Mutating a helical minibinder against ribosomal protein uS8

The surface this binder covered on small ribosomal subunit protein uS8 from Burkholderia cenocepacia consisted largely of loops, bordered by parts of helices and strands. It offered exposed tyrosines, aliphatic side chains, backbone groups and charges of both signs. Nothing was tested at the bench, so all the structures and binding effects described here were computed.

Target sequence: MSMSDPIADMLTRIRNAQMVEKVSVAMPSSKVKVAIAQVLKDEGYIDDFAVKAEGAKSELNIALKYYAGRPVIERLERVSKPGLRVYRGRNDIPQVMNGLGVAIVSTPKGVMTDRKARATGVGGEVICYVA

Starting binder, 94 residues: SEEDERQQDRLMAEAERRSRERIRRYLPEGASPEAFVEFLREMKRLFLELPKANAGVRARLRKLMRGHYRELLRLAKGDAELADYIRFHLKRVE

The two are predicted to dock like this:
């Protein structure tokens, strides 16, 4: 079977790794996954990430973040899916947990948070919710 | 309506009272990760359990949370992990 949603796979790998308290998690790299990881890092949900070439393919490694034995990422939800895409205009981008979380949005100006997308004046595809 | 406004004021007053009580417990006993986590849960509960809170009350709650987090950040006293975690939560309410 082919992988139909590589982003959902990314989010599941992160969630599973946090459940068993791993220091890091690895996955096949892609431009979108790196962009998501950059937002997670900038927002403080992960410690860091790195991309390593593994022959003809690249590997994305994410350093997971914990405080007092708890994962900093408490919720990680896939929103837009290959079988049902979710697009929102600049005024329709949802708030996550009344603004306490973030939505990661793929826009013509890059992958960014809901707050940055609204400030930039763009809408896009809602990739996931993070809280 | 005046009734809705009074309800909003009561919700905000309760949130402020409960958050101050929680900070008072945190301050006298010294900072602990567990106490801070419980304070965060209380603030999230108040913010999320007010489904009828209007935009004005939500803005006031954000301001209250920012003030508390800034105070706690000053009290972190070189605990880099705690300070980083407080900054993470401060970013959520900016």
């Amino acid at each position: 079977m082919s992988m139909s949603d590589p982003i959902a796979d990314m989010l599941t790998r992160i969630r599973n790794a946090q459940m068993v308290e791993k220091v890091s998690v690895a996955m096949p790299s892609s431009k979108v996954k790196v962009a998501i990881a950059q937002v997670l890092k900038d927002e403080g949900y992960i410690d860091d990430f790195a991309v390593k070439a593994e022959g003809a393919k690249s590997e994305l490694n994410i350093a997971l973040k914990y405080y007092a034995g708890r994962p900093v990422i408490e919720r990680l939800e896939r929103v837009s899916k290959p079988g049902l895409r979710v697009y929102r205009g600049r005024n329709d981008i949802p708030q996550v947990m009344n603004g306490l979380g973030v939505a990661i949005v793929s826009t013509p100006k890059g992958v960014m948070t809901d707050r940055k997308a609204r400030a930039t004046g763009v809408g896009g595809e809602v990739i996931c919710y993070v809280a | 309506s005046e009734e809705d406004e009074r309800q909003q004021d009561r919700l905000m007053a309760e949130a402020e009272r409960r958050s101050r009580e929680r900070i008072r417990r945190y301050l006298p006993e010294g900072a602990s990760p567990e106490a801070f986590v419980e304070f965060l849960r209380e603030m999230k509960r108040l913010f999320l359990e007010l489904p009828k809170a209007n935009a004005g009350v939500r803005a006031r709650l954000r301001k209250l949370m920012r003030g508390h987090y800034r105070e706690l950040l000053r009290l972190a006293k070189g605990d880099a992990e705690l300070a980083d975690y407080i900054r993470f939560h401060l970013k959520r309410v900016e």

Each step mutated the incumbent, meaning the best binder up to that point, and was compared with it. Mutations were carried forward only when the variant became the new incumbent.

1. L82→V, in helix 4, lowered predicted affinity. The leucine had only grazed target Y67, and the shorter valine made no lasting contact. Binder P33 and F47 also lost their packing, which new contacts around target R70 and E74 apparently did not offset.

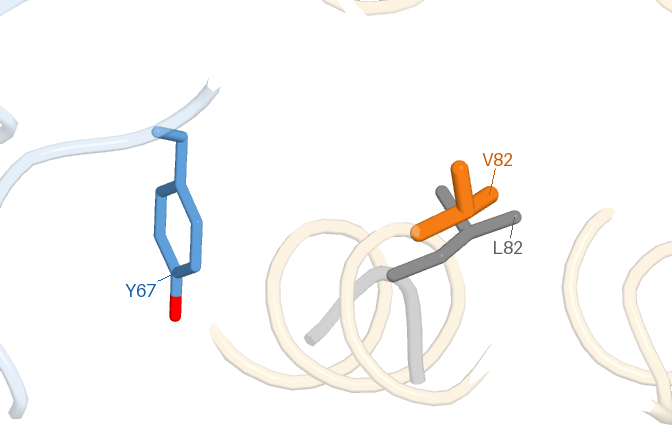
L82→V beside target Y67, with the old side chain in gray, the new one in orange and the target in blue. Only one of the repeated predictions is pictured each time, with dashes for its possible hydrogen bonds; the text follows the consensus of the predictions, so the two can differ.

2. With E81→I/D84→Y, both in helix 4, computed binding went down sharply. Binder E81 had rested against target Y67, and D84 had formed a salt bridge with target K65. The variant could not be placed reliably on the target. Losing that charge pair may have contributed, but neither mutation was tested alone.

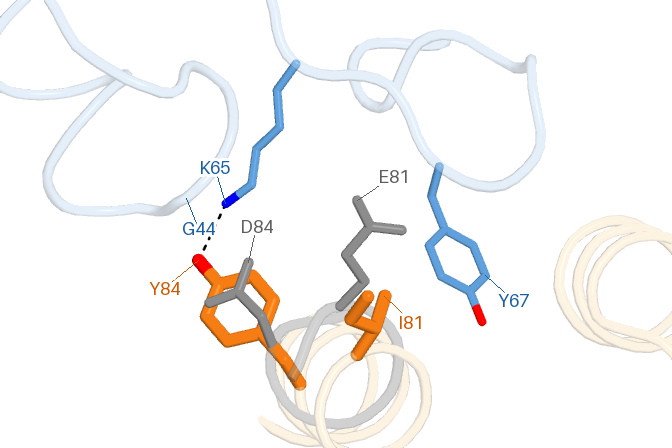
E81→I and D84→Y near target G44, K65 and Y67.

3. The R62→N/E94→M variant was predicted to bind far more weakly. In helix 3, R62 had hydrogen-bonded to the backbone of target N98, while the C-terminal E94 had used its own backbone to bond to target R115. No dependable binding arrangement emerged, so what the replacements did remained unknown.

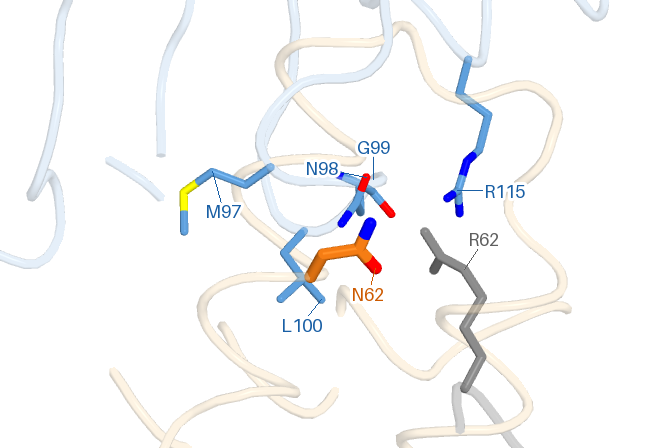
R62→N near target N98, G99 and R115, with the variant laid onto the earlier design's pose.

4. F47→A/R92→E made the modelled interface deteriorate severely. F47, in helix 2, had lain against target N98 and L100. R92, in helix 4, had also touched L100 and held target E43 through a salt bridge and a bond to its backbone. The variant's position was uncertain, but removing an aromatic ring and putting an acid opposite an acid were both plausible costs.

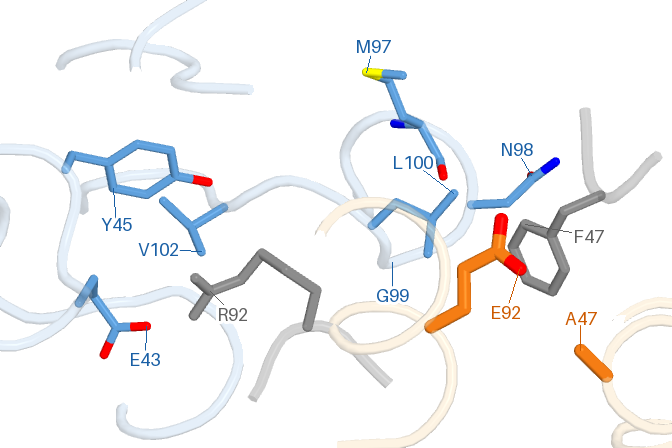
F47→A and R92→E near target E43, N98 and L100, with the variant superimposed on the earlier design's pose.

5. Predicted affinity was lower after R62→F/F88→H. The new F62 leaned on target N98 and G99 but could not supply arginine's hydrogen bond. In helix 4, F88 had covered target E43, G44, Y45 and V72; histidine kept the latter two and bonded to the E43 backbone. A more polar ring may have suited this patch less well, though either mutation could have been responsible.

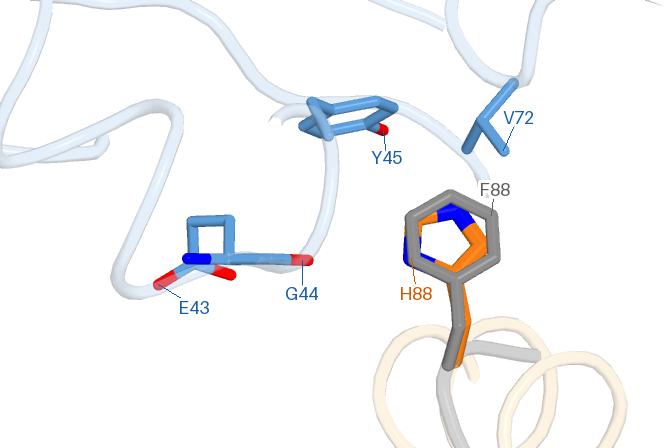
F88→H among target E43, G44, Y45 and V72.

6. L48→Y/F88→L sent computed binding down. In helix 2, Y48 kept leucine's contact with target M97 but not with N98. L88 still reached target G44 and V72 while losing E43 and Y45, suggesting that it covered the patch less fully than a flat ring. The salt bridge from binder D84 to target K65 also disappeared.

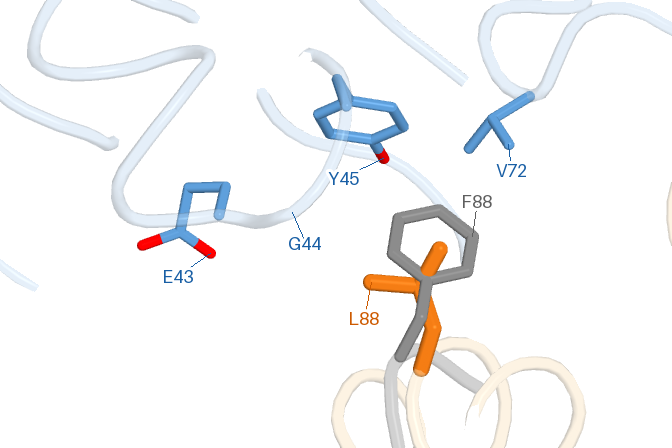
F88→L with target E43, G44, Y45 and V72.

7. F47→Y/E81→K raised predicted affinity, and the variant became the incumbent. Y47 preserved the packing against target N98 and L100 and added a hydrogen bond to the N98 backbone, while binder R62 lost its own bond there. K81 lay against target Y67 as glutamate had, a role that suits lysine's long aliphatic stem. The pairing left open which mutation helped.

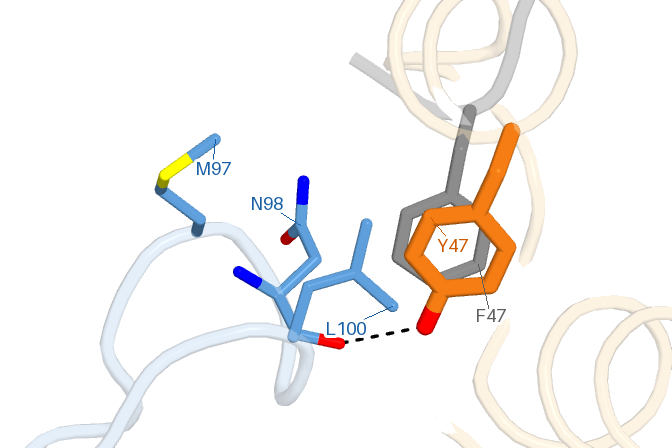
F47→Y beside target M97, N98 and L100.

8. Computed binding went up with Q7→E/R22→L, and both were carried forward. Neither helix 1 position had a lasting target contact before or after. Binder R92 gained a hydrogen bond to target Y45, but the contacts did not explain how these mutations acted; an effect on the binder's own fold was one possibility.

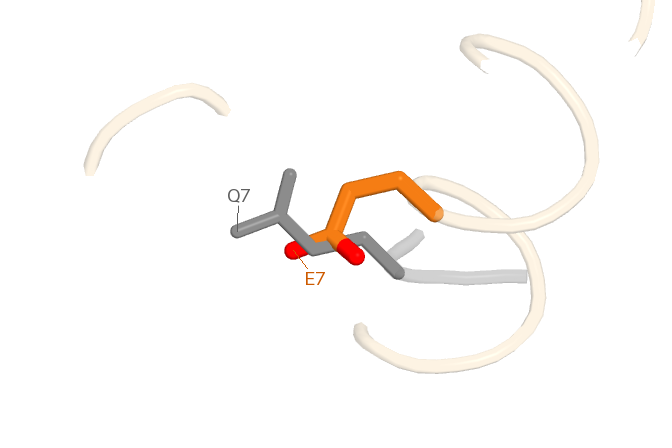
Q7→E, with no target residue near enough to be drawn.

9. P51→V, in helix 2, improved the modelled interface and joined the incumbent. Proline had made no steady contact, whereas valine settled against target N98. It also restored a backbone NH, which probably made the helix more regular. Elsewhere, binder R41 gained a salt bridge with target E74 and binder R62 bonded to the backbone of target G99, although binder R58 stopped packing against N98.

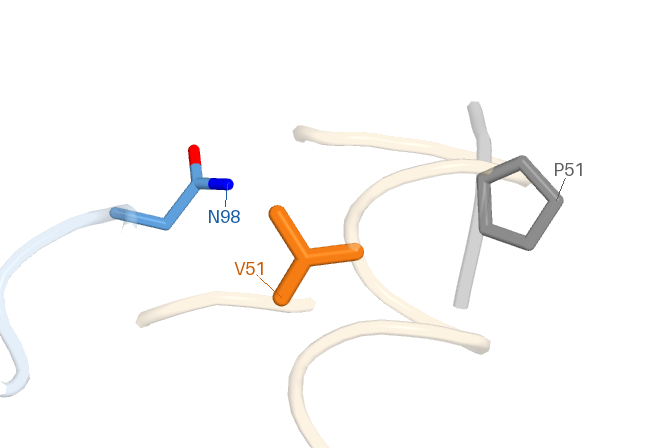
P51→V beside target N98, with the old binder laid onto the new pose.

10. The L40→F/R58→K variant was predicted to bind more tightly and took over as incumbent. In helix 3, R58 had hydrogen-bonded to target N98; lysine lay along that residue and bonded to target Q95 instead. Binder K81 also gained a bond to the backbone of target Y66. Position 40, in helix 2, had no steady target contact in either form, so any contribution from it was presumably indirect.

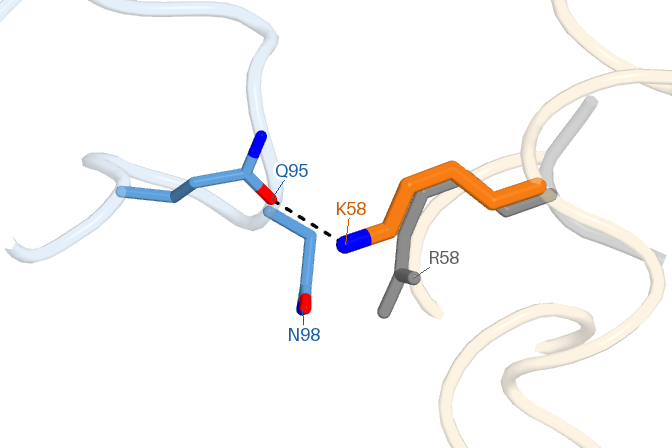
R58→K with target Q95 and N98.

11. After P33→F/E94→W, predicted affinity was much lower. F33, in helix 2, touched target Y67 and A68 just as proline had, though binder V37 lost its contact with Y67. W94 lay against target L100 and gave up the backbone bond to target R115. Steps 3 and 11 thus both paired removal of the terminal glutamate with a large loss, hinting that an acid suited this spot near an arginine.

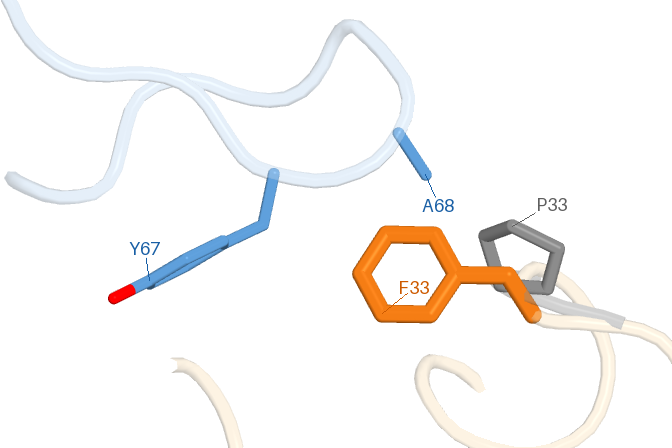
P33→F next to target Y67 and A68.

12. E38→S/R92→H left computed binding about the same, and the incumbent stayed. Serine, in helix 2, dropped a salt bridge to target R70, and histidine dropped the one to target E43. H92 nevertheless kept the bond to the E43 backbone and packed against target E43 and Y45. Neither salt bridge appeared essential in this setting.

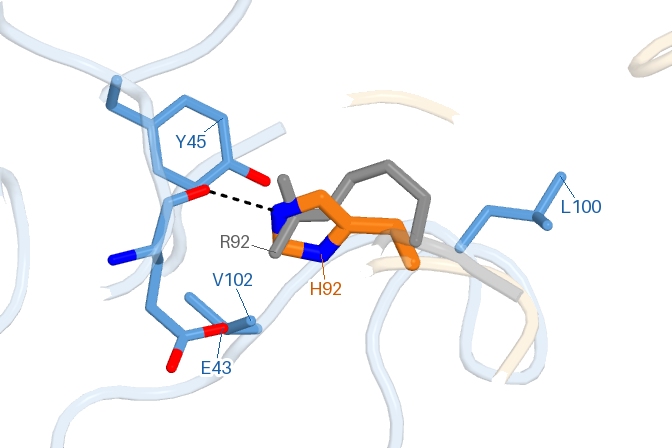
R92→H near target E43, Y45 and L100.

13. The modelled interface deteriorated with L48→Y/R92→M. Y48 retained target M97 and L100 and added N98. M92 kept only L100, losing the polar bonds to target E43 and Y45, and binder E94 let go of target R115. A new salt bridge from binder K91 to E43 evidently did not compensate. Tyrosine at 48 had also featured in step 6, so methionine could not take all the blame.

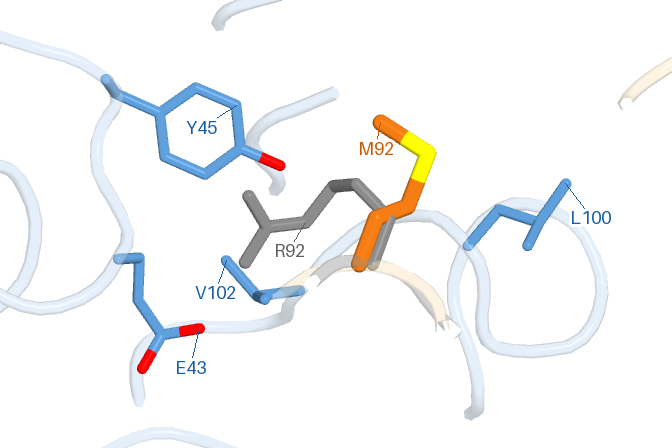
R92→M near target E43, Y45 and L100.

14. V37→W/R62→V made little difference to predicted affinity and was not kept. In helix 2, tryptophan held valine's contact with target R70 but lost Y67, which binder F36 picked up. V62 lost the bond to the backbone of target G99, yet also removed a positive charge from beside target R115. These gains and losses may have cancelled.

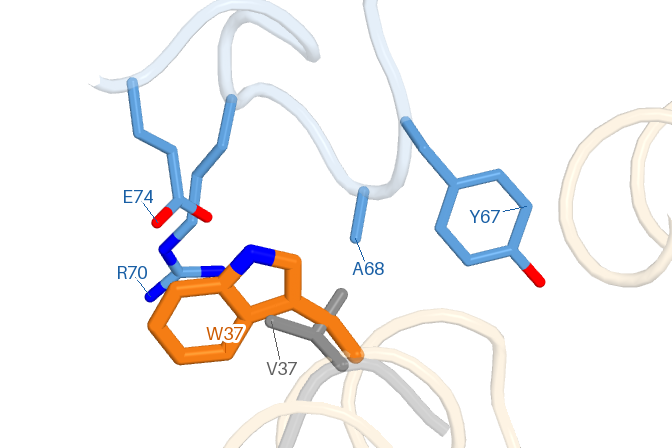
V37→W near target Y67, A68 and R70.

15. Computed binding went down for F36→M/R92→E. Position 36, in helix 2, only brushed target Y67 with either side chain. E92 still touched target L100 but lost its hold on E43 and Y45, and the binder's K44 and E94 lost their links to target E74 and R115, respectively. An acid near E43 seemed the likelier cause, consistent with step 4.

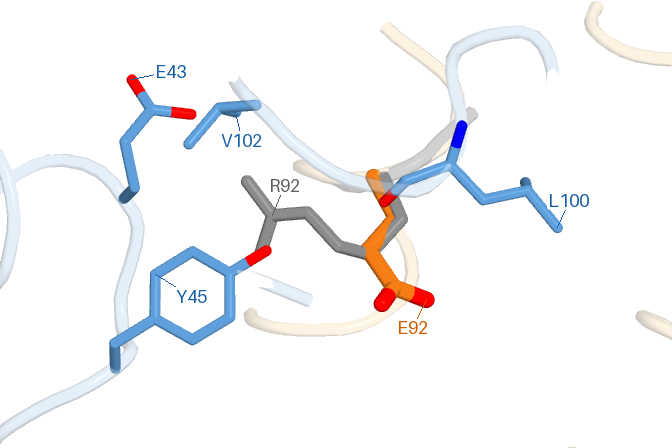
R92→E with target E43, Y45 and L100.

16. With R41→Y/R62→V, the binder was predicted to bind about as tightly as the incumbent, which remained in place. In helix 2, R41 had paired with target E74 while sitting near the like charge of target R70. Tyrosine packed against and hydrogen-bonded to both. V62 again made no steady contact, and this second neutral result suggested that arginine there was replaceable.

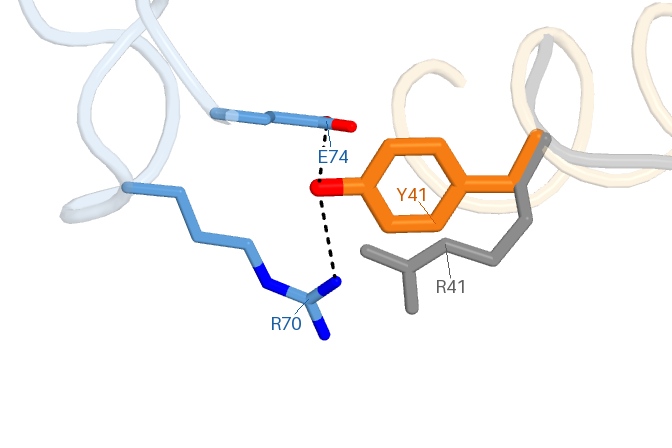
R41→Y beside target R70 and E74.

17. F88→T/K91→N, both in helix 4, gave lower predicted affinity. Threonine touched only target G44, where phenylalanine had also covered Y45 and V72. Asparagine lost lysine's contact with target E43. Both replacements were shorter, and reduced coverage was the probable cost.

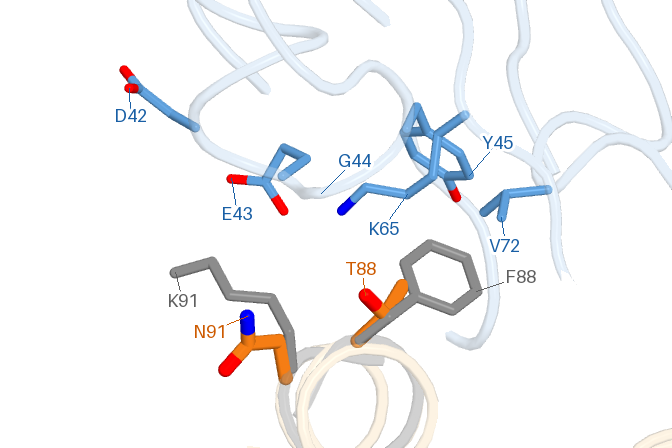
F88→T and K91→N near target E43, G44, Y45 and V72.

18. Y47→F left computed binding essentially unchanged, so tyrosine stayed. Phenylalanine kept the packing against target N98 and L100 without the backbone hydrogen bond, while binder K58 gained a bond to N98. The hydroxyl therefore seemed dispensable in this background, a reason for caution in crediting it with the gain at step 7.

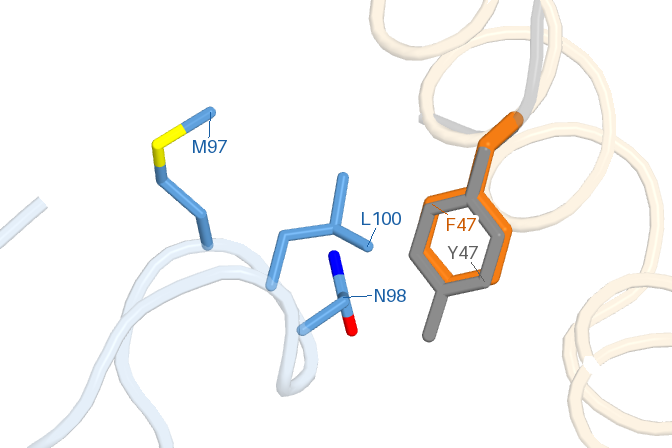
Y47→F beside target M97, N98 and L100.

The best design overall was the incumbent from step 10, carrying Q7→E/R22→L/L40→F/F47→Y/P51→V/R58→K/E81→K. Its predicted affinity was far higher than that of the starting binder, and its interface was modelled with confidence.

Final sequence: SEEDEREQDRLMAEAERRSRELIRRYLPEGASPEAFVEFFREMKRLYLELVKANAGVKARLRKLMRGHYRELLRLAKGDAKLADYIRFHLKRVE

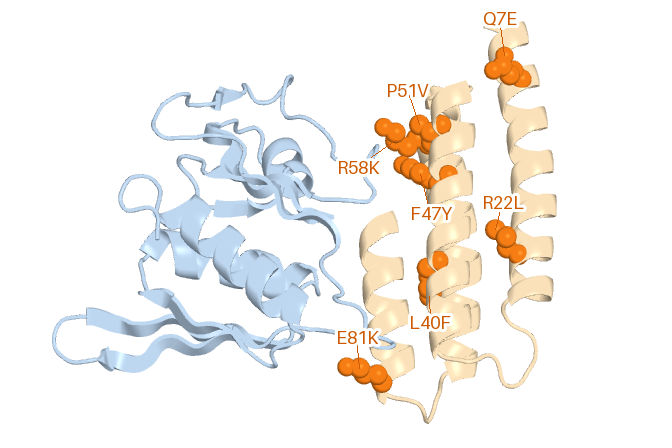
The whole final complex, with the target in pale blue, the binder in pale orange and side chains that differ from the start as orange spheres.

Along the target loop from Q95 to L100, the predictions favored an aromatic ring at binder position 47, either phenylalanine or tyrosine, with leucine at 48 and valine in place of proline at 51. That valine was the only gain traced to a single mutation. Lysine at 58, and lysine at 81 against target Y67, each arrived with a partner, as did the mutations away from the interface.

On the patch around target E43, Y45 and V72, the predictions favored phenylalanine at binder position 88 and a side chain at 92 able to bond to the E43 backbone, either arginine or histidine. The best design also kept D84 opposite target K65 and E94 beside target R115, while binder positions 37, 38, 41 and 62 tolerated some substitution. The changes to avoid, inferred mostly from paired mutations, were smaller or more polar residues at 88, glutamate or methionine at 92, alanine at 47, tyrosine at 48, valine at 82, and hydrophobic replacements for the acids at 84 and 94.